The target was an Hpt domain-containing protein from Flammeovirga.

Target sequence: MKPNYFTTYTTIPLLKLKIWTEIQTFAINEYQLKGLVESFEQDLHDLINSARSGLKNDNQQCIFEAMHTLKGIAGTLGATRLHKMAQGAEKLSIKRLQEKRIIDQIEQCGNASLKAMNSSSE

Starting minibinder sequence: MESIVNLIASIFKALSGGDEEEEISEEAVEEAAESVLESIEKNGHISARALYEAMQDIRDALQ

Predicted complex (target, then binder):
Amino acid sequence: MKPNYFTTYTTIPLLKLKIWTEIQTFAINEYQLKGLVESFEQDLHDLINSARSGLKNDNQQCIFEAMHTLKGIAGTLGATRLHKMAQGAEKLSIKRLQEKRIIDQIEQCGNASLKAMNSSSE
Amino acid sequence: MESIVNLIASIFKALSGGDEEEEISEEAVEEAAESVLESIEKNGHISARALYEAMQDIRDALQ
Repeated sequence: MKPNYFTTYTTIPLLKLKIWTEIQTFAINEYQLKGLVESFEQDLHDLINSARSGLKNDNQQCIFEAMHTLKGIAGTLGATRLHKMAQGAEKLSIKRLQEKRIIDQIEQCGNASLKAMNSSSE
Repeated sequence: MESIVNLIASIFKALSGGDEEEEISEEAVEEAAESVLESIEKNGHISARALYEAMQDIRDALQ
């Protein structure tokens, strides 16, 4: 049985607490933290849609740019599993991305990261 | 200002693997912190994109 892409990353935590705790400490009130998480959610949505458009249009560069940007944003916020998955995905061909539905798995990881962020802020 | 400077520096250090030139980083970090504060003022909250762009700006300043 071939290992799927998602299983490869399940040992990496969703959040790197060294970074995420610093952000929480800086965001003194829940409005600041909620706004940050909502902006990340919007960026995730937009970048996943861009990657999906790239898959549909056979546009490798569009997919690369979406994953590269997602990698940067995720790393900055401490979404370390998502960061690593995006880093892996930006290197993959369209055929490889489609065979394993990797963009879908990255979306699932992003949603899990958001849920973890919201749980720690509430 | 100090708390946002510390946040920016901590994030950048974590992204860079922990080894950073202190002299140049301080000035670049302060400029990035000012940009993030301006973004907070305009948006009403911290923006994920603004933090990411701040990291890119610090990296660019080191070149």

All structures described here, and all gains, losses and ties in binding, were computational estimates rather than measurements.

## Variant 1: S47L

Relative to the starting design, S47L was predicted to be highly detrimental to binding. Binder Ser47, in the loop before helix 3, had only grazed target Leu36 and Ser39. With leucine there, the complex could not be modelled reliably, so there were no new contacts to compare. A hydrophobic side chain may have been a poor match for this loop position, and the starting design was kept.

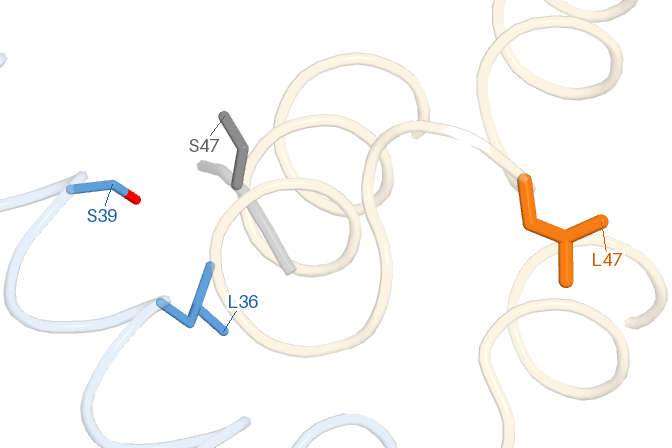
S47L near target Leu36 and Ser39, with the variant laid onto the earlier design's pose, the old side chain in gray, the new one in orange and target residues in blue. In every panel, a dashed line is a polar contact in that particular model; the text goes by what most predictions agree on, which may be fewer bonds.

## Variant 2: L51F

With L51F, predicted affinity dropped sharply. Leu51, on binder helix 3, had been in marginal contact with target Leu36, Thr76 and Leu77. Although these largely nonpolar neighbors might seem to suit phenylalanine, the variant yielded no dependable binding arrangement. There was possibly too little room for a rigid ring, and Leu51 stayed.

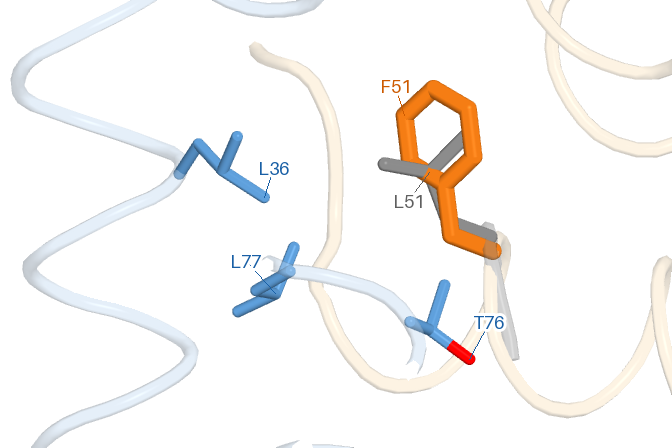
L51F shown with target Leu36, Thr76 and Leu77.

## Variant 3: S47E

Bearing S47E, the binder was predicted to bind more strongly. Glutamate made the same faint contact with target Leu36 and Ser39 as serine had, so the contacts did not explain the gain. The contrast with leucine suggested that polarity mattered more than small size at this position. The variant became the best design so far.

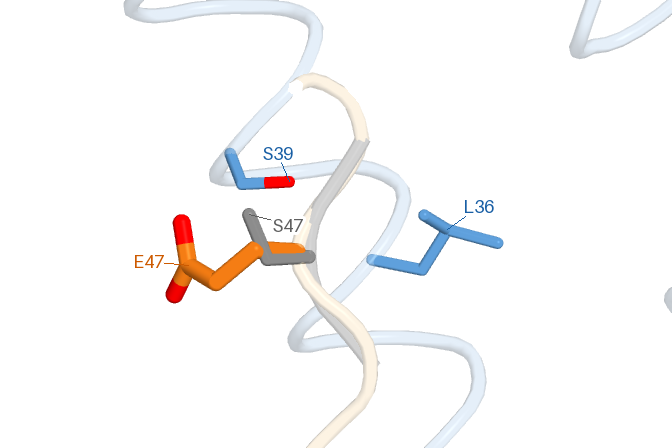
S47E beside target Leu36 and Ser39.

## Variant 4: H45L

H45L amounted to a neutral change in predicted binding. Binder His45, in the same loop, had rested against target Gln32 and Gly35, whereas leucine only brushed those residues and Ser39. The looser fit carried no evident cost, implying that the histidine ring contributed little. The mutation was not carried forward.

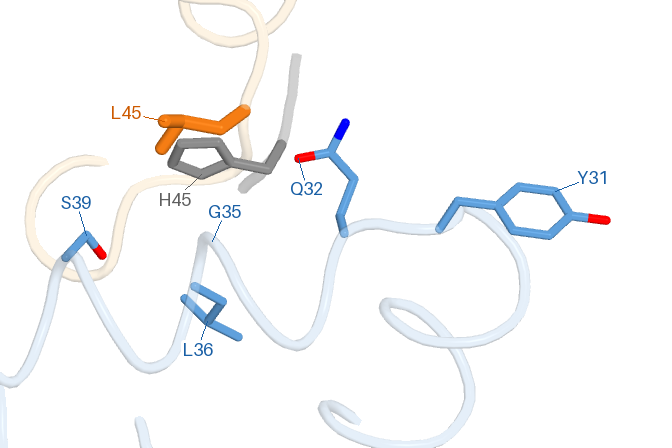
H45L with target Tyr31, Gln32, Gly35, Leu36 and Ser39.

## Variant 5: E47Y

E47Y was likely, by the prediction, to be very harmful to binding relative to the best design so far. Binder Glu47 had lain at the edge of contact with target Leu36 and Ser39, and the tyrosine variant could not be placed on the target with confidence. Together with the leucine result, this suggested that bulky, largely hydrophobic groups did not suit the site. Glu47 was retained.

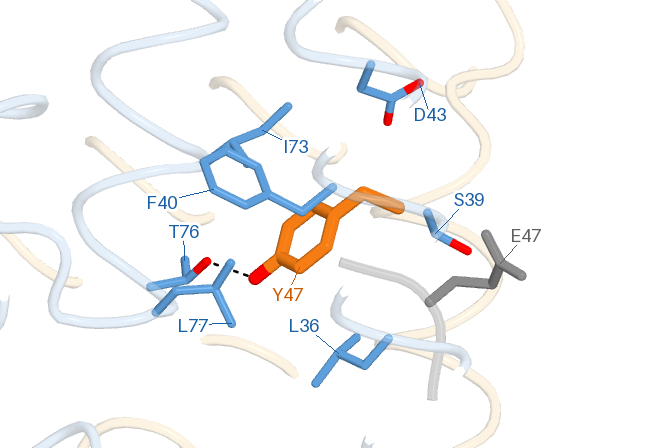
E47Y with target Leu36, Ser39, Phe40, Asp43, Ile73, Thr76 and Leu77.

## Variant 6: L7I

For L7I, computed affinity went down. Leu7, on binder helix 1, had lain against target Glu22, Ile23 and Phe26, but isoleucine reached only Phe26. Binder Ile11 and Met55 also lost contact with target Thr76, and binder Leu15 with target Gly75, although binder Glu47 and Leu51 settled against target Ser39 and Thr76, respectively.

Isoleucine is as hydrophobic as leucine but branches closer to the backbone, so shape was the probable cause. The mutation was dropped.

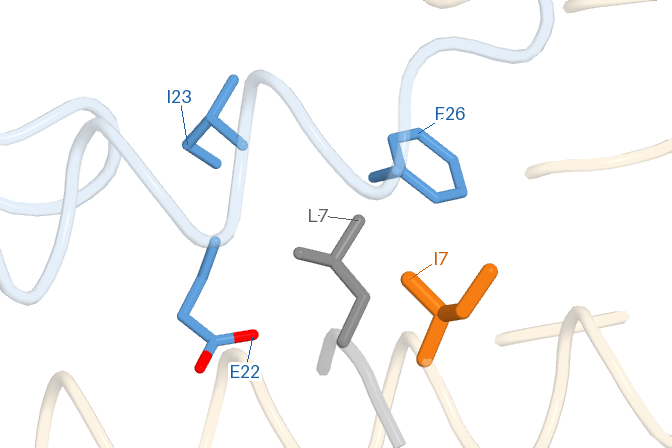
L7I facing target Glu22, Ile23 and Phe26.

## Variant 7: S10Y

Carrying S10Y, the binder was expected to hold the target more tightly. Ser10, on binder helix 1, had contacted only target Glu22. Tyrosine kept that contact, lay against target Lys18 and formed a hydrogen bond to the Lys18 backbone.

An aromatic ring can cover the nonpolar stems of lysine and glutamate while its hydroxyl reaches a polar partner, which plausibly accounted for the gain. This variant, which also carried S47E, became the best design so far.

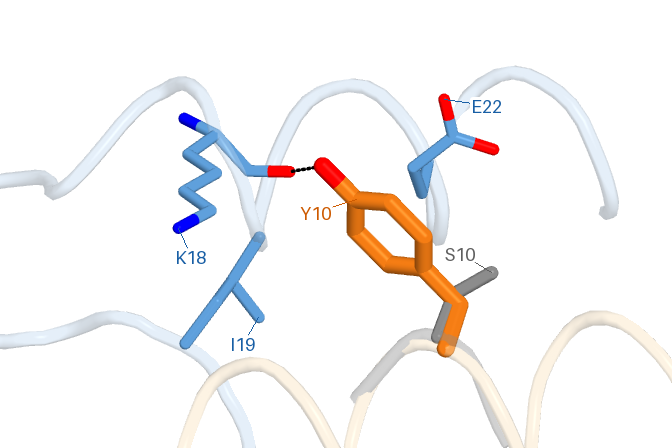
S10Y alongside target Lys18, Ile19 and Glu22.

## Variant 8: N6E, A14V and H45R

Together, N6E, A14V and H45R represented an upgrade in predicted binding. On binder helix 1, position 6 had no persistent target contact as either asparagine or glutamate, while Val14 kept alanine's contact with target Ile19 and added Lys18. In the binder loop, Arg45 lay against target Gly35 and Ser39, giving up histidine's contact with Gln32 and its hydrogen bond to the Gly35 backbone.

Elsewhere, binder Met1, Arg49 and Tyr52 picked up contacts with target Glu22, Ile73 and Thr69, respectively, and binder Leu15 lost one with target Thr76. Valine may have filled its site better than alanine, but no single mutation could be credited. All three were carried into the new best design so far.

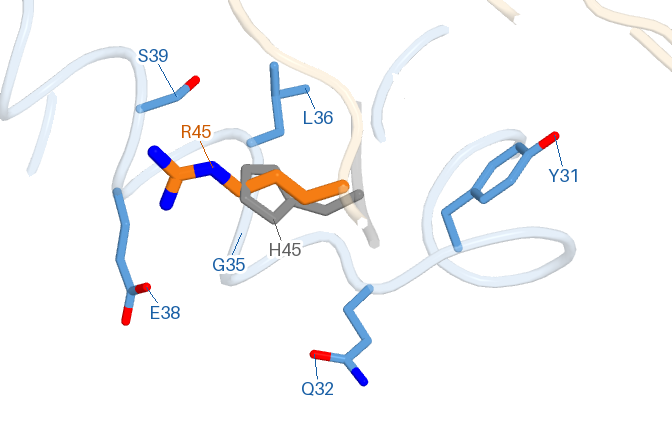
H45R with target Tyr31, Gln32, Gly35, Leu36, Glu38 and Ser39.

## Variant 9: V14W

V14W was predicted to be strongly unfavorable for binding. Binder Val14 had sat against target Lys18 and Ile19; tryptophan kept Ile19 but exchanged Lys18 for Lys16, in a target loop. Binder Tyr10 lost both its packing and its hydrogen bond with target Lys18, and binder Tyr52 lost target Thr69.

A site that had accepted alanine and valine appeared unable to hold the large indole ring without disturbing Tyr10, one helical turn away. Val14 was kept.

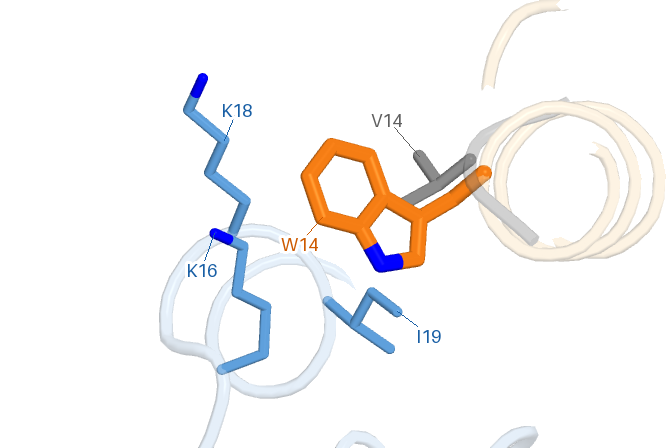
V14W near target Lys16, Lys18 and Ile19.

## Variant 10: L7F, Y10H and Y52M

With L7F, Y10H and Y52M combined, modelled affinity fell steeply. Binder Phe7 kept target Ile23 and Phe26 but traded Glu22 for Ala27. Binder His10 hydrogen-bonded to target Glu22 and lay against Glu22 and Phe26, abandoning tyrosine's interactions with Lys18. On binder helix 3, Met52 kept target Gly72 and Ile73 but did not reach Thr69.

Binder Met1, Ile4 and Ile11 also lost contacts, with target Glu22, Phe26 and Thr76, respectively. Binder Val14 gained target Glu22, and binder Leu15 gained target Ile19 and Thr76. The pattern suggested a shift in how helix 1 was seated, although the loss could not be assigned to one mutation. None was retained.

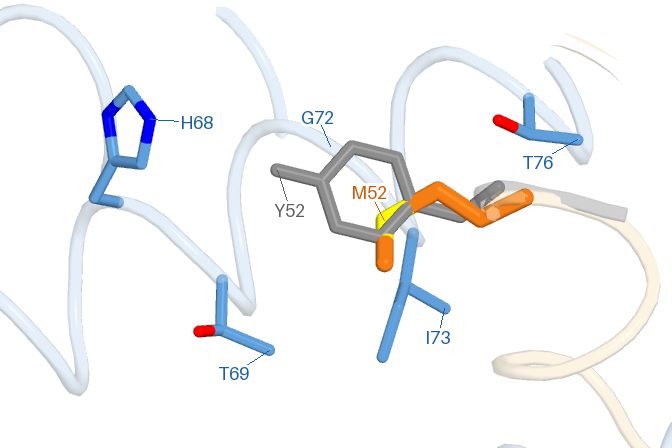
Y52M with target His68, Thr69, Gly72, Ile73 and Thr76.

## Variant 11: D19P

With the D19P substitution, the binder was predicted to bind with essentially unchanged strength. Position 19 lay in the binder loop after helix 1, and neither aspartate nor proline made lasting contact with the target. A loop away from the interface could presumably absorb both the lost charge and proline's backbone restriction. Asp19 remained.

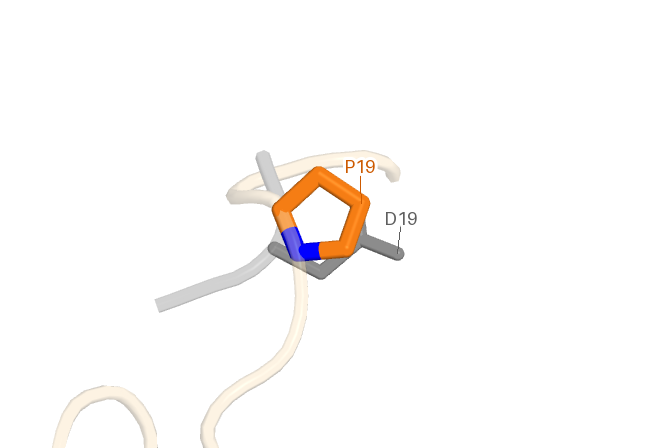
D19P, with no target residue close enough to be drawn.

## Variant 12: S3Q

S3Q counted as a downgrade in computed binding. Ser3, just ahead of binder helix 1, had only skimmed target Phe26, and the longer glutamine made fuller contact with it. Binder Leu51 also gained target Leu36, but binder Met1 lost target Glu22 and binder Tyr52 lost target Thr69.

A polar amide may have gained little from lying on an aromatic ring, though the contacts did not clearly explain the decline. The mutation was not adopted.

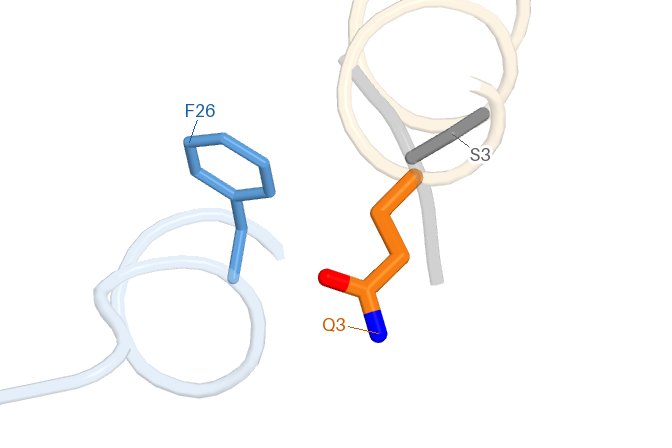
S3Q next to target Phe26.

## Variant 13: L7F, E47Y and M55N

The combination of L7F, E47Y and M55N was predicted to be severely detrimental to binding. In the best design so far, binder Leu7 contacted target Glu22, Ile23 and Phe26, binder Glu47 contacted target Ser39, and Met55 on binder helix 3 contacted target Thr76. No trustworthy complex was obtained for the variant.

E47Y had produced the same result alone and may have been sufficient here, leaving the effects of the other two mutations unresolved. All three were discarded.

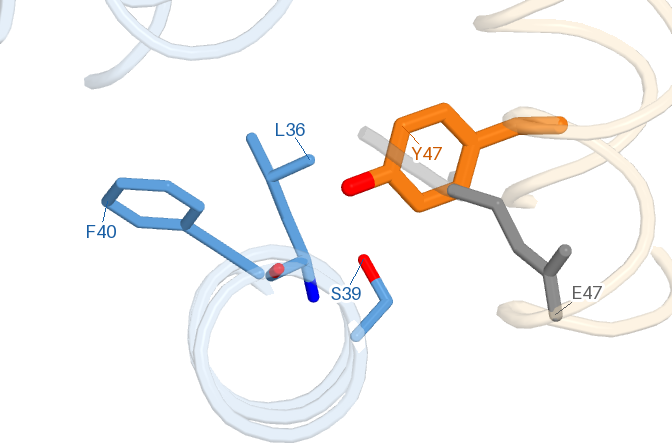
E47Y near target Leu36, Ser39 and Phe40, with the variant laid onto the earlier design's pose.

## Variant 14: I40F, R45K and R49Q

For I40F, R45K and R49Q together, predicted affinity was far lower. Ile40, on binder helix 2, had no stable target contact in the best design so far, and phenylalanine only grazed target Gln32. Binder Lys45 kept target Gly35 but lost Ser39. On binder helix 3, Gln49 still met target Ile73 but, being uncharged, could not reproduce arginine's salt bridge with target Asp43.

Binder Met1, Ile46 and Tyr52 lost target Glu22, Leu36 and Thr69, respectively, while binder Ser3 gained target Phe26. The missing salt bridge was a plausible contributor, but R49Q was not tested alone. The best design so far was unchanged.

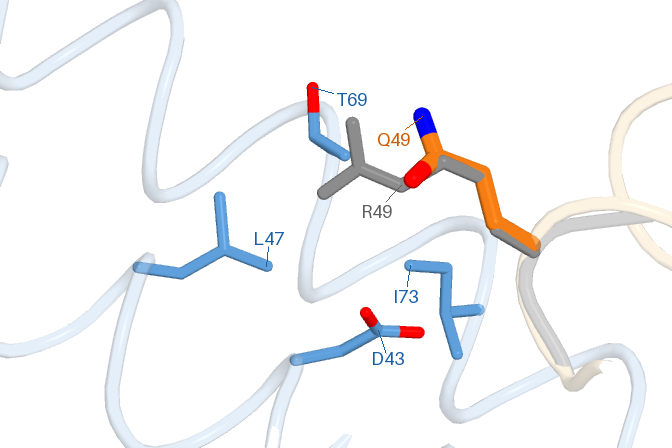
R49Q with target Asp43, Leu47, Thr69 and Ile73.

## Variant 15: I11V, E47I and L51Y

Bearing I11V, E47I and L51Y, the binder was expected to bind much more weakly. Ile11, on binder helix 1, had rested on target Ile23 and Thr76, binder Glu47 had met target Ser39, and binder Leu51 had lightly touched target Leu36, Thr76 and Leu77. The variant's placement on the target was too uncertain to interpret.

It repeated two kinds of change that had fared poorly alone, a hydrophobic residue at position 47 and an aromatic one at 51. Either could have been responsible, and the effect of shortening Ile11 remained unknown. The mutations were set aside.

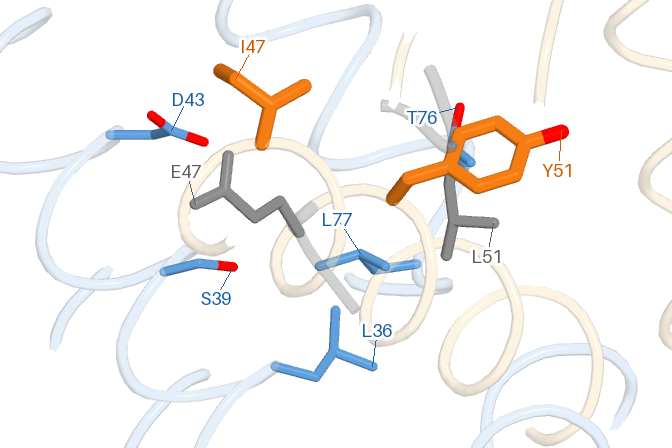
E47I and L51Y with target Leu36, Ser39, Asp43, Thr76 and Leu77, the variant laid onto the earlier design's pose.

## Variant 16: M1S, E2R and I40V

M1S, E2R and I40V jointly came out as neutral for predicted binding. At the binder's N-terminus, Ser1 lost methionine's contact with target Glu22, and Arg2 lost glutamate's slight contact with target Phe26. Binder position 40 had no sustained target contact as either isoleucine or valine, and target Leu36 exchanged binder Ile46 for Leu51 as a partner. The terminal contacts therefore seemed dispensable, although offsetting effects could not be excluded. The mutations were not kept.

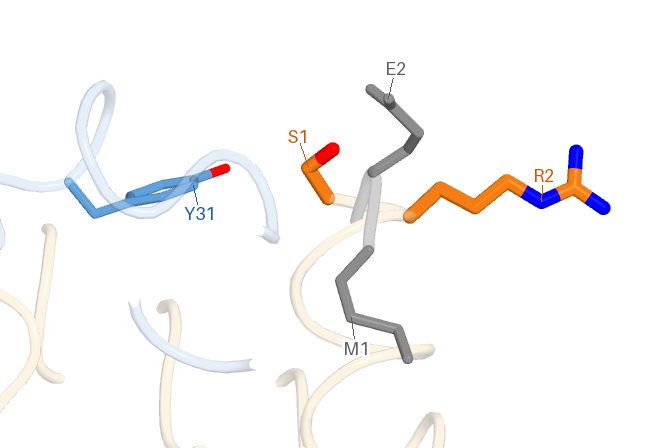
M1S and E2R with target Tyr31, the old binder laid onto the new pose.

## Final design and preferences of the target

The best design overall was variant 8, which carried N6E, S10Y, A14V, H45R and S47E. It was predicted to bind far better than the starting design, and its interface was modelled with confidence.

Final sequence: MESIVELIAYIFKVLSGGDEEEEISEEAVEEAAESVLESIEKNGRIEARALYEAMQDIRDALQ

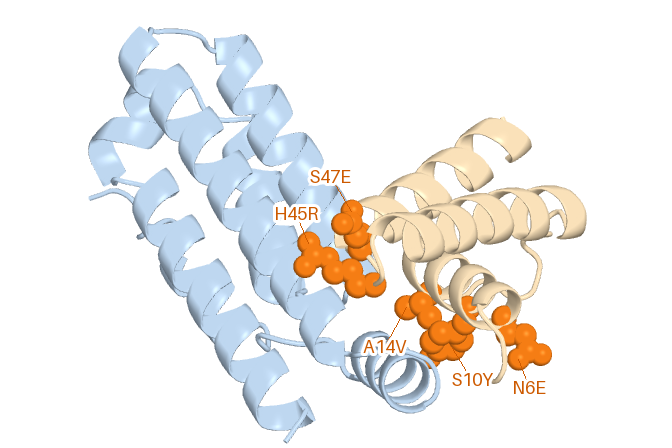
The whole final complex, with the target in pale blue, the binder in pale orange and the side chains that differ from the start as orange spheres.

Along binder helix 1, the predictions favored a nonpolar face of Ile4, Leu7, Ile11, Val14 and Leu15, covering target Ile19, Ile23, Phe26, Gly75 and Thr76. Leucine was preferred to isoleucine at position 7, and a compact side chain to tryptophan at 14. Tyrosine suited position 10, where it combined packing against target Lys18 and Glu22 with a hydrogen bond to the Lys18 backbone.

In the binder's loop and helix 3, Ile46 met target Phe26 and Leu36, and the small Ala48 lay against target Phe40 and Leu77 while its backbone hydrogen-bonded to Ser39. Binder Arg49 supplied a positive charge for target Asp43, binder Tyr52 covered target Thr69, Gly72 and Ile73, and binder Met55 met target Thr76. These roles rested mainly on modelled contacts, since none of these residues was mutated alone.

The predictions favored a polar residue at binder position 47, with glutamate the best of those tried, and leucine at 51, whereas positions 1, 2, 19 and 45 appeared more permissive. They argued against glutamine at 3 and, most strongly, against hydrophobic or aromatic residues at 47 and large rings at 14 and 51.